# Reading the CorC surface from an antibody's side: a strand, a greasy pocket and mixed charges

The difficulty with this site is that it asks for several kinds of chemistry at once. A target strand offers its backbone for hydrogen bonding, an aromatic and aliphatic patch lies beside it, and acidic and basic side chains are scattered around both. A binder has to cover the greasy part without stranding a charge or setting like charges against each other.

The target is the magnesium and cobalt efflux protein CorC, from bacteria, and the binder is an antibody Fv. Every structure and binding effect described here came from computation; none was measured at the bench.

Target, CorC: MSSSSGEIEDEYDEEEDIDFRQLSRHTWTVRALASIEDFNDAFDTHFSDEEVDTIGGLVMQAFGHLPARGESIDIDGYQFKVAMADSRRIIQVHVKLPDDAPQPKLEE

Starting Fv, VH then VL: VH: EVQLVESGGGLVQPGGSLRLSCVASGLTDDVLAMSWVRQAPGKGLEWVSAIIVNVDKTYYSDSVKGRFTISRDSSMNTLYLQMDSLRVEDTAVYFCARGLNFILRKNRLIPGGLDYWGQGTLVTVSS VL: QSVVTQPPSVSAAPGQKVTISCSGGSFDVGDYFVSWYQQLPGTAPKLLIYDNDKRASGIPDRFSGSKSGTSATLDITGLQTGDEADYYCGTNGDGSSFWVFGGGTKLTVL

Predicted starting complex, target first:
Amino acid sequence: MSSSSGEIEDEYDEEEDIDFRQLSRHTWTVRALASIEDFNDAFDTHFSDEEVDTIGGLVMQAFGHLPARGESIDIDGYQFKVAMADSRRIIQVHVKLPDDAPQPKLEE
Amino acid sequence: EVQLVESGGGLVQPGGSLRLSCVASGLTDDVLAMSWVRQAPGKGLEWVSAIIVNVDKTYYSDSVKGRFTISRDSSMNTLYLQMDSLRVEDTAVYFCARGLNFILRKNRLIPGGLDYWGQGTLVTVSS
Amino acid sequence: QSVVTQPPSVSAAPGQKVTISCSGGSFDVGDYFVSWYQQLPGTAPKLLIYDNDKRASGIPDRFSGSKSGTSATLDITGLQTGDEADYYCGTNGDGSSFWVFGGGTKLTVL
Repeated sequence: MSSSSGEIEDEYDEEEDIDFRQLSRHTWTVRALASIEDFNDAFDTHFSDEEVDTIGGLVMQAFGHLPARGESIDIDGYQFKVAMADSRRIIQVHVKLPDDAPQPKLEE
Repeated sequence: EVQLVESGGGLVQPGGSLRLSCVASGLTDDVLAMSWVRQAPGKGLEWVSAIIVNVDKTYYSDSVKGRFTISRDSSMNTLYLQMDSLRVEDTAVYFCARGLNFILRKNRLIPGGLDYWGQGTLVTVSS
Repeated sequence: QSVVTQPPSVSAAPGQKVTISCSGGSFDVGDYFVSWYQQLPGTAPKLLIYDNDKRASGIPDRFSGSKSGTSATLDITGLQTGDEADYYCGTNGDGSSFWVFGGGTKLTVL
């Protein structure tokens, strides 16, 4: 039985999710739901968001099927490895930047 | 199995210098950030200095800026804090600590919490 | 410079619950992350909670963290006498500081 009175119980917990966390000098954990726009801003890249909106979508499009955990693919020199997936979608990837990629900027 | 061990503390007069060392062992992941944190007797924790090792960038609290220098050796096993122009208010136990991996948000690196701590080395500045 | 405020002390009986607050006037839920530390008498601090609500390895689930608005909380349930310690929150500053700790809270288990 759910409330039907119009009171909104929508807790927006996804605001606390972390899209990008550094694993090593050149490797990052990236949520599949991270937008391509946010990724491009963070890593100074130019992946297209005309056909898909999220990193998970970009990676799935590149594979052409739902990949399993541990599968990887290179897109423009960036290696995307599936770190977590369920039966329907990619949840999280590990992204290895090219050795010569710009480092994310530190605030000053 | 992770251990951070500080050394180099001792008794020094105001205006003197000390060099603290922190030797790390048992770390299996890349170390991306290290900090010095101090605690004066009966007082709370005060962050002192940090180094971000992948870009060799250093940070200092206002209370030590210009007097203390953080550095590390190229092997990544040892962190240093050179303390010059010491004052009585620098008396504290000095801890080294490892930072959690950075979060990147809106093109901004956000430091993580401090997940491993040494047991500290006492610095006493007294005439 | 950012100021992070904690109550100076809290107390409760064994088996009870305590809540320790951590607030800064400029905290924004979306801009920074809070971690919590336990310091038993005569020892080094130990990480309890990172990223607002994630427990560090080996920390029992009776320790929990949350963040709402401009404040964060550490909840400790099922209090034990061994929980008697000082507790600190820590976070990145609001753009003028790299890191900052709260003033600390002494927990007494009566």

Numbering runs sequentially along each chain shown, so it is not an antibody scheme. At the start, CDR-H3 of VH did most of the work. Phe102 and Leu104 paired backbone to backbone with target Gln22 and Phe20, while Leu104 also sat against target Trp28. In VL, Asp51 formed a salt bridge with target Arg21.

## CDR-H1 and CDR-H3 along the target strand

The first variant was VH L32E + F102L, and it was predicted to destabilize the complex strongly. Leu32, in CDR-H1, had rested on target Gln22, and Phe102 had paired with the same residue through its backbone. No reliable placement was predicted for the variant, so its contacts can't explain the loss. Glu32 does put a charge where a greasy side chain had been, which may have hurt. The start remained the best design so far.

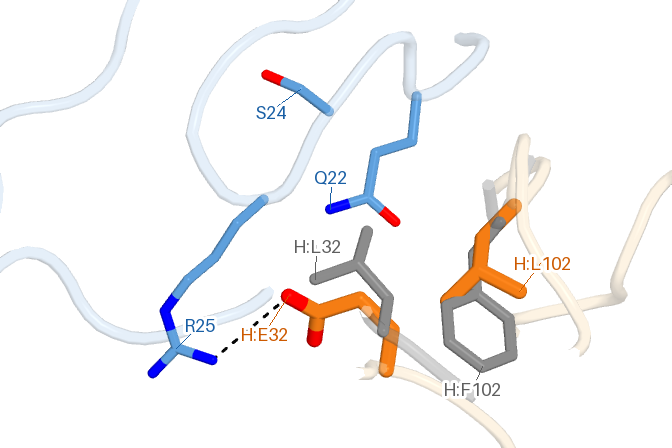
Close-up of VH F102L and L32E, with the old side chains gray, the new ones orange, and target residues Gln22, Ser24 and Arg25 blue. Dashes in these pictures mark polar contacts in a single prediction; the text counts only contacts that most of the models share.

Next came VH F102M + N107R. Predicted affinity increased, and this became the best design so far. Met102 kept the backbone pairing with target Gln22. Asn107 had only grazed the target, whereas Arg107 formed a salt bridge with target Asp41 and a backbone pairing with target Glu107. That new charge pair probably helped, although VH Arg108 lost its own salt bridge with Glu107 and the two changes were not separated.

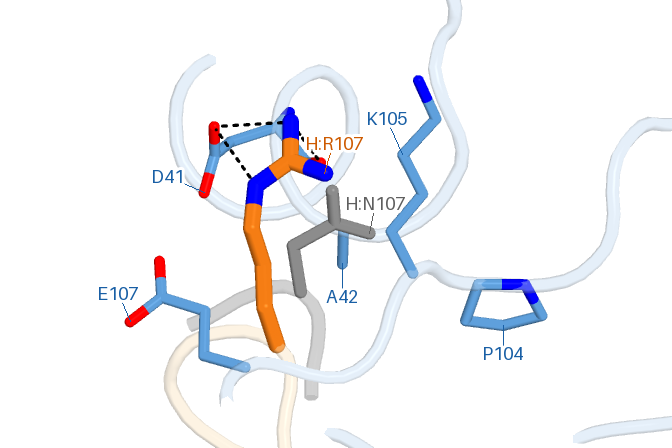
Close-up of VH N107R, with target residues Asp41, Ala42, Pro104, Lys105 and Glu107.

VH A33S + R107N was then predicted to destabilize the complex strongly, so it was not carried forward. Residue 33 made no lasting contact with the target as either Ala or Ser. Asn107 kept the backbone pairing with target Glu107 but lost the salt bridge with Asp41. An uncharged side chain can't replace that bridge, which may account for part of the drop; how much Ser33 contributed is unknown.

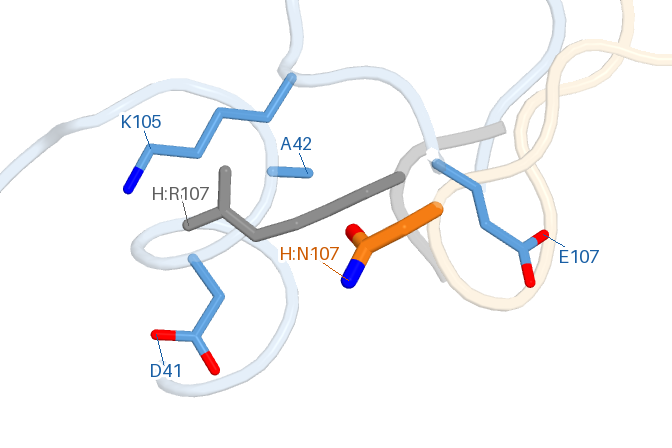
Close-up of VH R107N, with target residues Asp41, Ala42, Lys105 and Glu107.

With VH M102L + VL V29S, the complex was predicted to be stabilized, and the variant became the best design so far. Leu102 held the same backbone pairing with target Gln22 that Met102 had, and VL residue 29 had no lasting target contact before or after. VH Asn101 gained a hydrogen bond to target Arg21, but nothing in the contacts shows which change brought the gain. Leu102 had also been present in the failed first variant, so it is evidently not harmful in every setting.

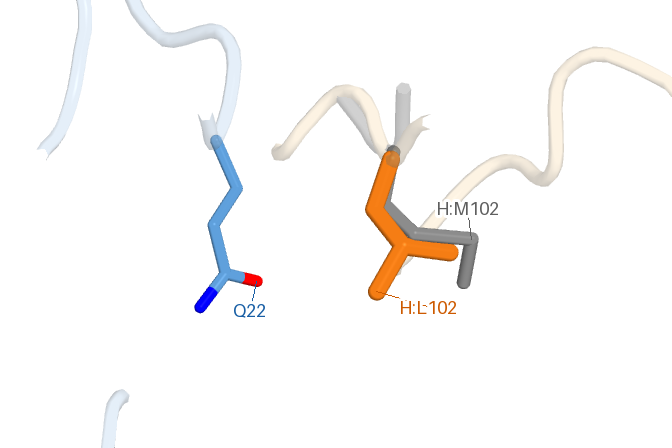
Close-up of VH M102L, with target residue Gln22.

## Position 104 and the target's C-terminal loop

The single change VH L104Y increased predicted affinity and was carried forward. Leu104 had paired with the backbone of target Phe20 and covered Phe20, Trp28 and Pro104. Tyr104 kept all of that, reached Ala42, Lys105 and Leu106 as well, and made a side-chain hydrogen bond to the backbone of Lys105. A larger aromatic ring with a polar end plausibly suits a greasy pocket with exposed backbone at its rim.

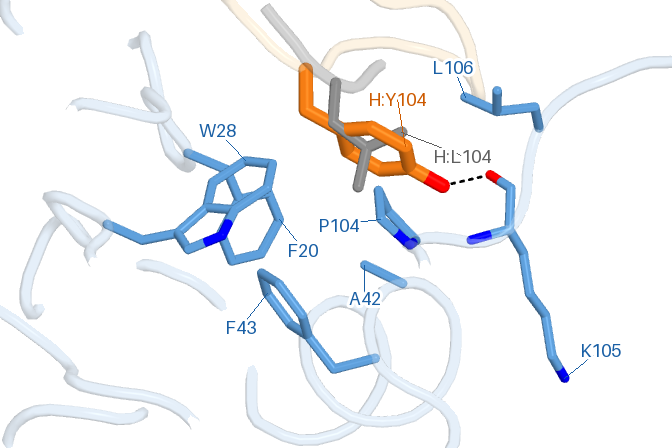
Close-up of VH L104Y, with target residues Phe20, Trp28, Ala42, Phe43, Pro104, Lys105 and Leu106.

VH R107N was tested again, this time alone on the new background. It was predicted to destabilize the complex, and Arg107 stayed. Asn107 still touched target Leu106 and Glu107 and kept its backbone pairing, but the salt bridge with Asp41 was gone. Losing that charge pair is the likeliest reason, and it seems to have outweighed any relief from moving a positive charge away from target Lys105.

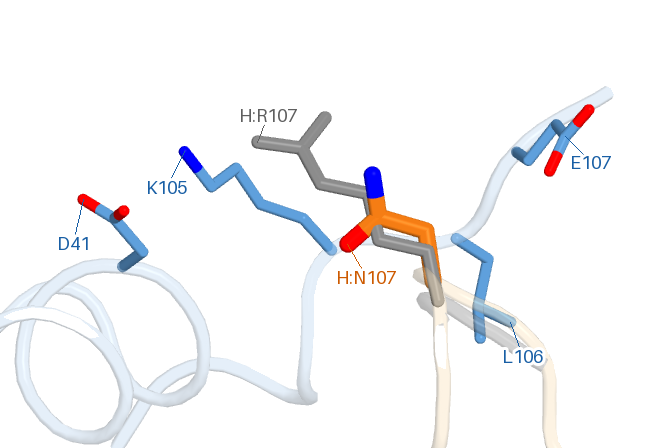
Close-up of VH R107N, with target residues Asp41, Lys105, Leu106 and Glu107.

The variant VH L102N + VL Y32N was predicted to destabilize the complex strongly, and the best design so far was unchanged. Asn102 kept the backbone pairing and even added a hydrogen bond to target Gln22, while VL residue 32 had no lasting contact in either form. The whole binder settled differently, though, and VH Leu32 and Asn101 lost contacts with target Leu23 and Arg21. The local contacts don't explain why.

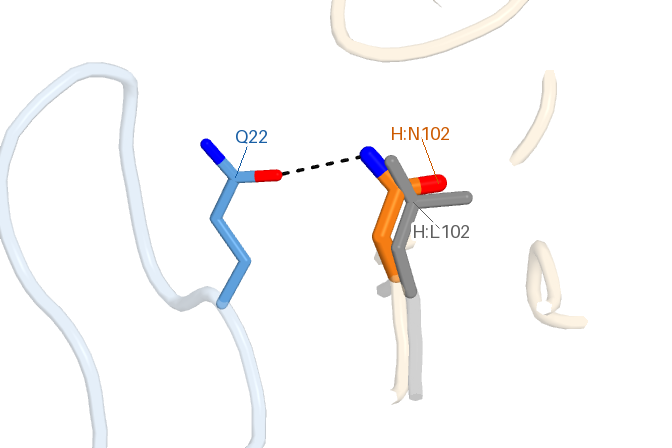
Close-up of VH L102N, with target residue Gln22.

For VH L32G + K57R, predicted affinity was essentially unchanged, so the variant was not adopted. Leu32 had covered target Gln22, Leu23 and Ser24; Gly32 touched none of them, though neighboring VH Val31 moved onto Gln22 and Ser24. In CDR-H2, Lys57 gave up a salt bridge with target Glu108, and Arg57 instead met Leu106 and the backbone of Glu107. These gains may have offset the losses.

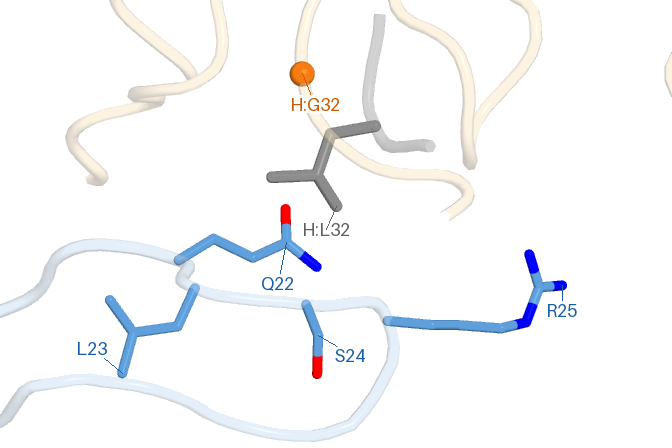
Close-up of VH L32G, with target residues Gln22, Leu23, Ser24 and Arg25.

## Position 101 and the VL edge

VH N101G + R105K was predicted to stabilize the complex and became the best design so far. Asn101 had lain against target Arg21; Gly101, with no side chain, made a backbone hydrogen bond to it instead. Residue 105 stayed positive and peripheral, shifting from a light touch on target Ile18 to one on Asp17. The new backbone bond may have contributed, but the two changes were not tested apart.

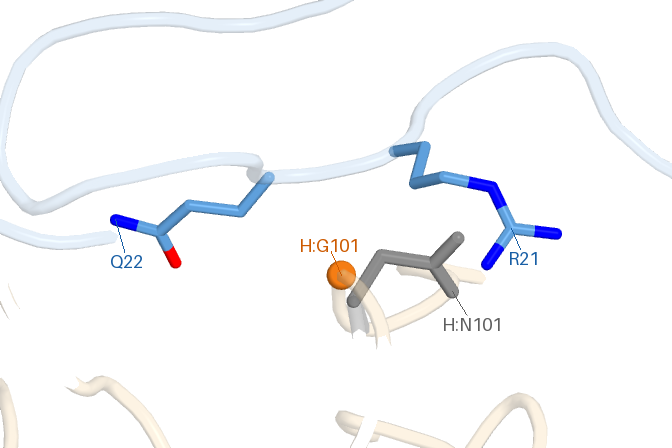
Close-up of VH N101G, with target residues Arg21 and Gln22.

VH R107V + VL D53K was predicted to destabilize the complex strongly and was dropped. Val107 lost every lasting contact Arg107 had made, including the salt bridge with target Asp41. In VL, Asp53 had sat near the like-charged target Glu14, and Lys53 rested against that residue. The binder also shifted as a whole, costing VH Gly101 its bond to Arg21. Uncharged Val107 can't pair with Asp41, a plausible part of the loss.

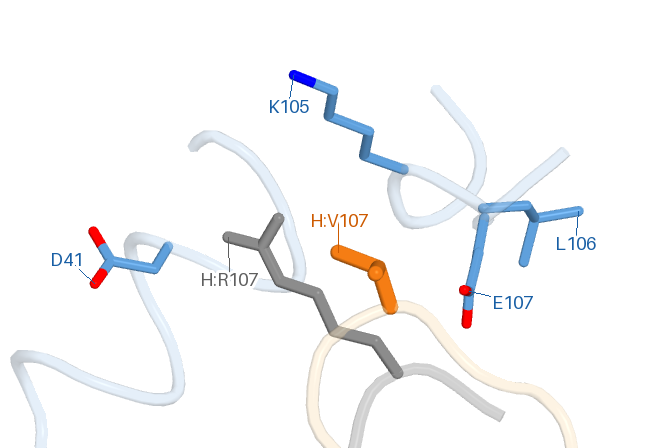
Close-up of VH R107V, with target residues Asp41, Lys105, Leu106 and Glu107.

Two VL changes followed together, D51G + D53E, and predicted affinity decreased, so both were left out. Asp51 had touched target Ile18 and bridged to Arg21, while Gly51 did neither. Glu53 made no lasting contact, and VL Lys54 now lay near Arg21, positive against positive. Removing the negative charge opposite Arg21 is a reasonable explanation, though Glu53 can't be cleared.

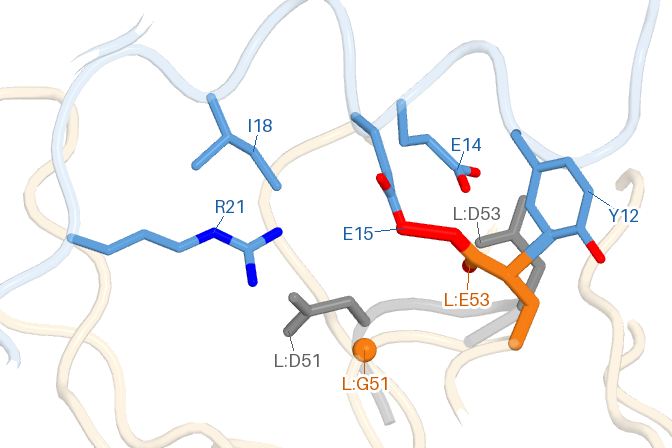
Close-up of VL D53E and D51G, with target residues Tyr12, Glu14, Glu15, Ile18 and Arg21.

VH L109F left predicted affinity about where it was and was not carried forward. Leu109 had touched target Leu106 alone; Phe109 spread over Gln22, Trp28, Pro104 and Leu106. The bigger aromatic clearly fits, but the contacts don't show why the added coverage brought no gain.

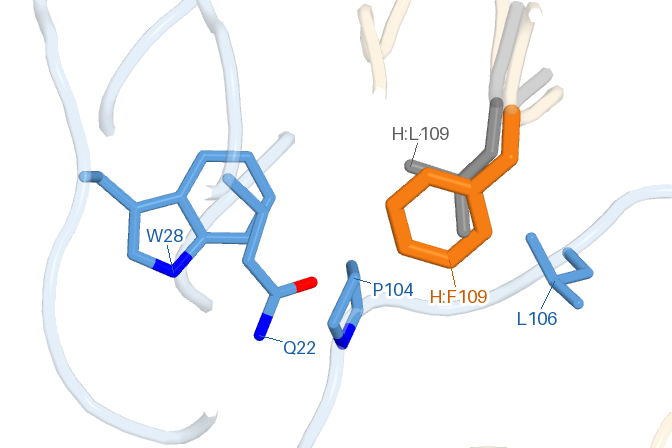
Close-up of VH L109F, with target residues Gln22, Trp28, Pro104 and Leu106.

## The CDR-H3 core and its neighbors

VH G101S + Y104E was predicted to destabilize the complex strongly, leaving the best design so far in place. Gly101 had bonded to target Arg21 through its backbone, and Tyr104 had filled the pocket around Phe20 and Trp28. No dependable placement emerged for the variant. A charged Glu104 suits a greasy pocket poorly, which may be part of the answer.

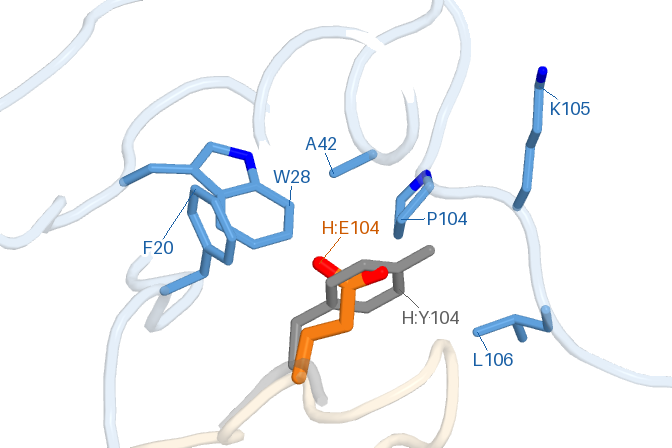
Close-up of VH Y104E, laid onto the earlier design's pose, with target residues Phe20, Trp28, Ala42, Pro104, Lys105 and Leu106.

With VH L32F + R107S, predicted affinity decreased, and neither change was kept. Phe32 touched the same target residues as Leu32: Gln22, Leu23 and Ser24. Ser107 retained the backbone pairing and contact with Glu107 but lost Asp41, Lys105 and Leu106. A short, uncharged side chain in place of Arg107 is the likelier cause.

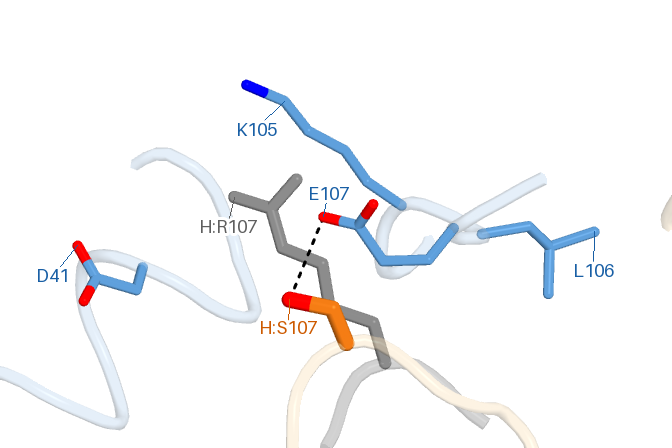
Close-up of VH R107S, with target residues Asp41, Lys105, Leu106 and Glu107.

VH Y104Q + R107Y was predicted to destabilize the complex strongly and was rejected. It replaced the pocket's aromatic ring with a polar chain and the partner of target Asp41 with an uncharged ring. Either could have hurt, but the variant had no trustworthy placement from which to judge.

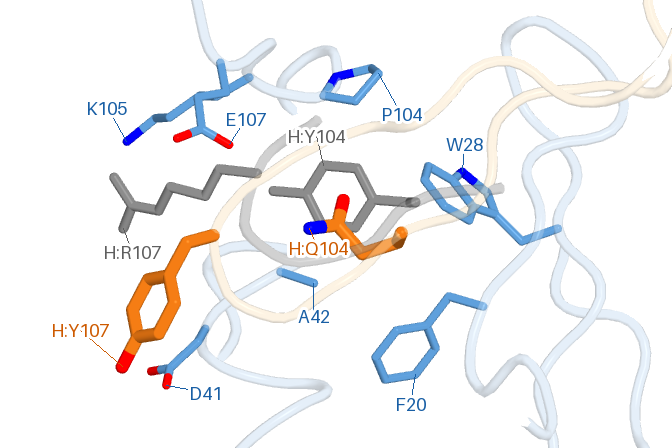
Close-up of VH Y104Q and R107Y, with target residues Phe20, Trp28, Asp41, Ala42, Pro104, Lys105 and Glu107.

VH Y104F + R107E was also predicted to destabilize the complex, though less severely, and was not adopted. Phe104 kept its backbone pairing and most of the pocket, but lost contact with target Lys105, including the hydrogen bond to its backbone. Glu107 still touched Leu106 and Glu107 of the target but lost the bridge to Asp41. A negative charge in this acidic corner is an unfavorable swap, and probably contributed.

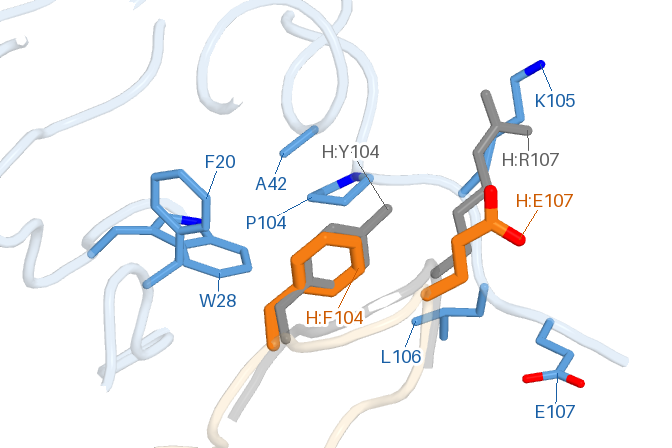
Close-up of VH Y104F and R107E, with target residues Phe20, Trp28, Ala42, Pro104, Lys105, Leu106 and Glu107.

VH I103P + VL G30R was predicted to destabilize the complex strongly, so the best design so far stood. Ile103 had covered target Ile18 and Arg21, while VL Gly30 had only brushed Asp17. The variant's placement could not be trusted. Proline is smaller than isoleucine and may cover that spot less well, but Arg30 was not ruled out.

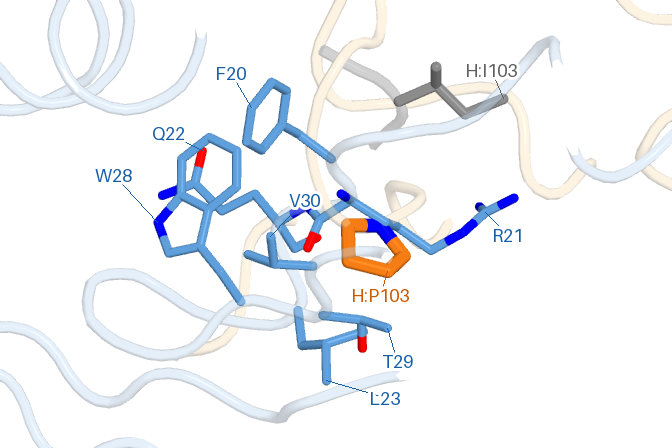
Close-up of VH I103P, laid onto the earlier design's pose, with target residues Phe20, Arg21, Gln22, Leu23, Trp28, Thr29 and Val30.

## What this target wants from a binder

The overall best design was therefore the one reached with VH N101G + R105K. It also carried VH F102L, L104Y and N107R and VL V29S, and its predicted affinity was far above that of the start.

Final Fv, VH then VL: VH: EVQLVESGGGLVQPGGSLRLSCVASGLTDDVLAMSWVRQAPGKGLEWVSAIIVNVDKTYYSDSVKGRFTISRDSSMNTLYLQMDSLRVEDTAVYFCARGLGLIYKKRRLIPGGLDYWGQGTLVTVSS VL: QSVVTQPPSVSAAPGQKVTISCSGGSFDSGDYFVSWYQQLPGTAPKLLIYDNDKRASGIPDRFSGSKSGTSATLDITGLQTGDEADYYCGTNGDGSSFWVFGGGTKLTVL

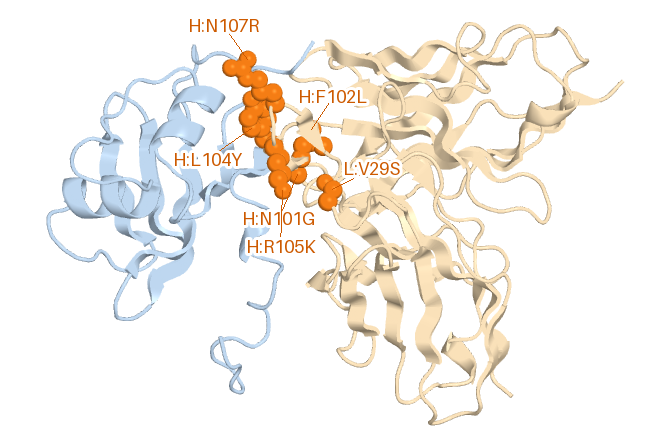
The whole final complex, target pale blue and binder pale orange, with side chains that differ from the start shown as orange spheres.

The clearest lesson concerns VH 107, where the predictions favor arginine facing target Asp41. Asn was worse on its own, and Val, Ser, Tyr and Glu all appeared in losing pairs. At VH 104 they favor tyrosine, which beat leucine as a single change. Glu, Gln and Phe there lost only alongside other changes, so their individual costs remain open, but a charge in that pocket looks risky.

VH 102 works mainly through its backbone. Met and Leu both appeared in improved designs, while Asn came in a pair that failed. VH 101 seems to suit glycine, though its gain was shared with R105K. Keeping Ile at VH 103 and Asp at VL 51, opposite target Arg21, is the cautious choice, since their replacements were tested only in losing pairs.

Other positions look more forgiving. VH 109 accepted Leu or Phe equally, and VH 32 tolerated Gly when paired with K57R; Glu at 32 is best avoided, though its harm was never isolated. Overall, the predictions favor an aromatic residue with a polar tip in the pocket, a positive charge toward Asp41, a negative one toward Arg21, and a CDR-H3 backbone left free to pair with the strand.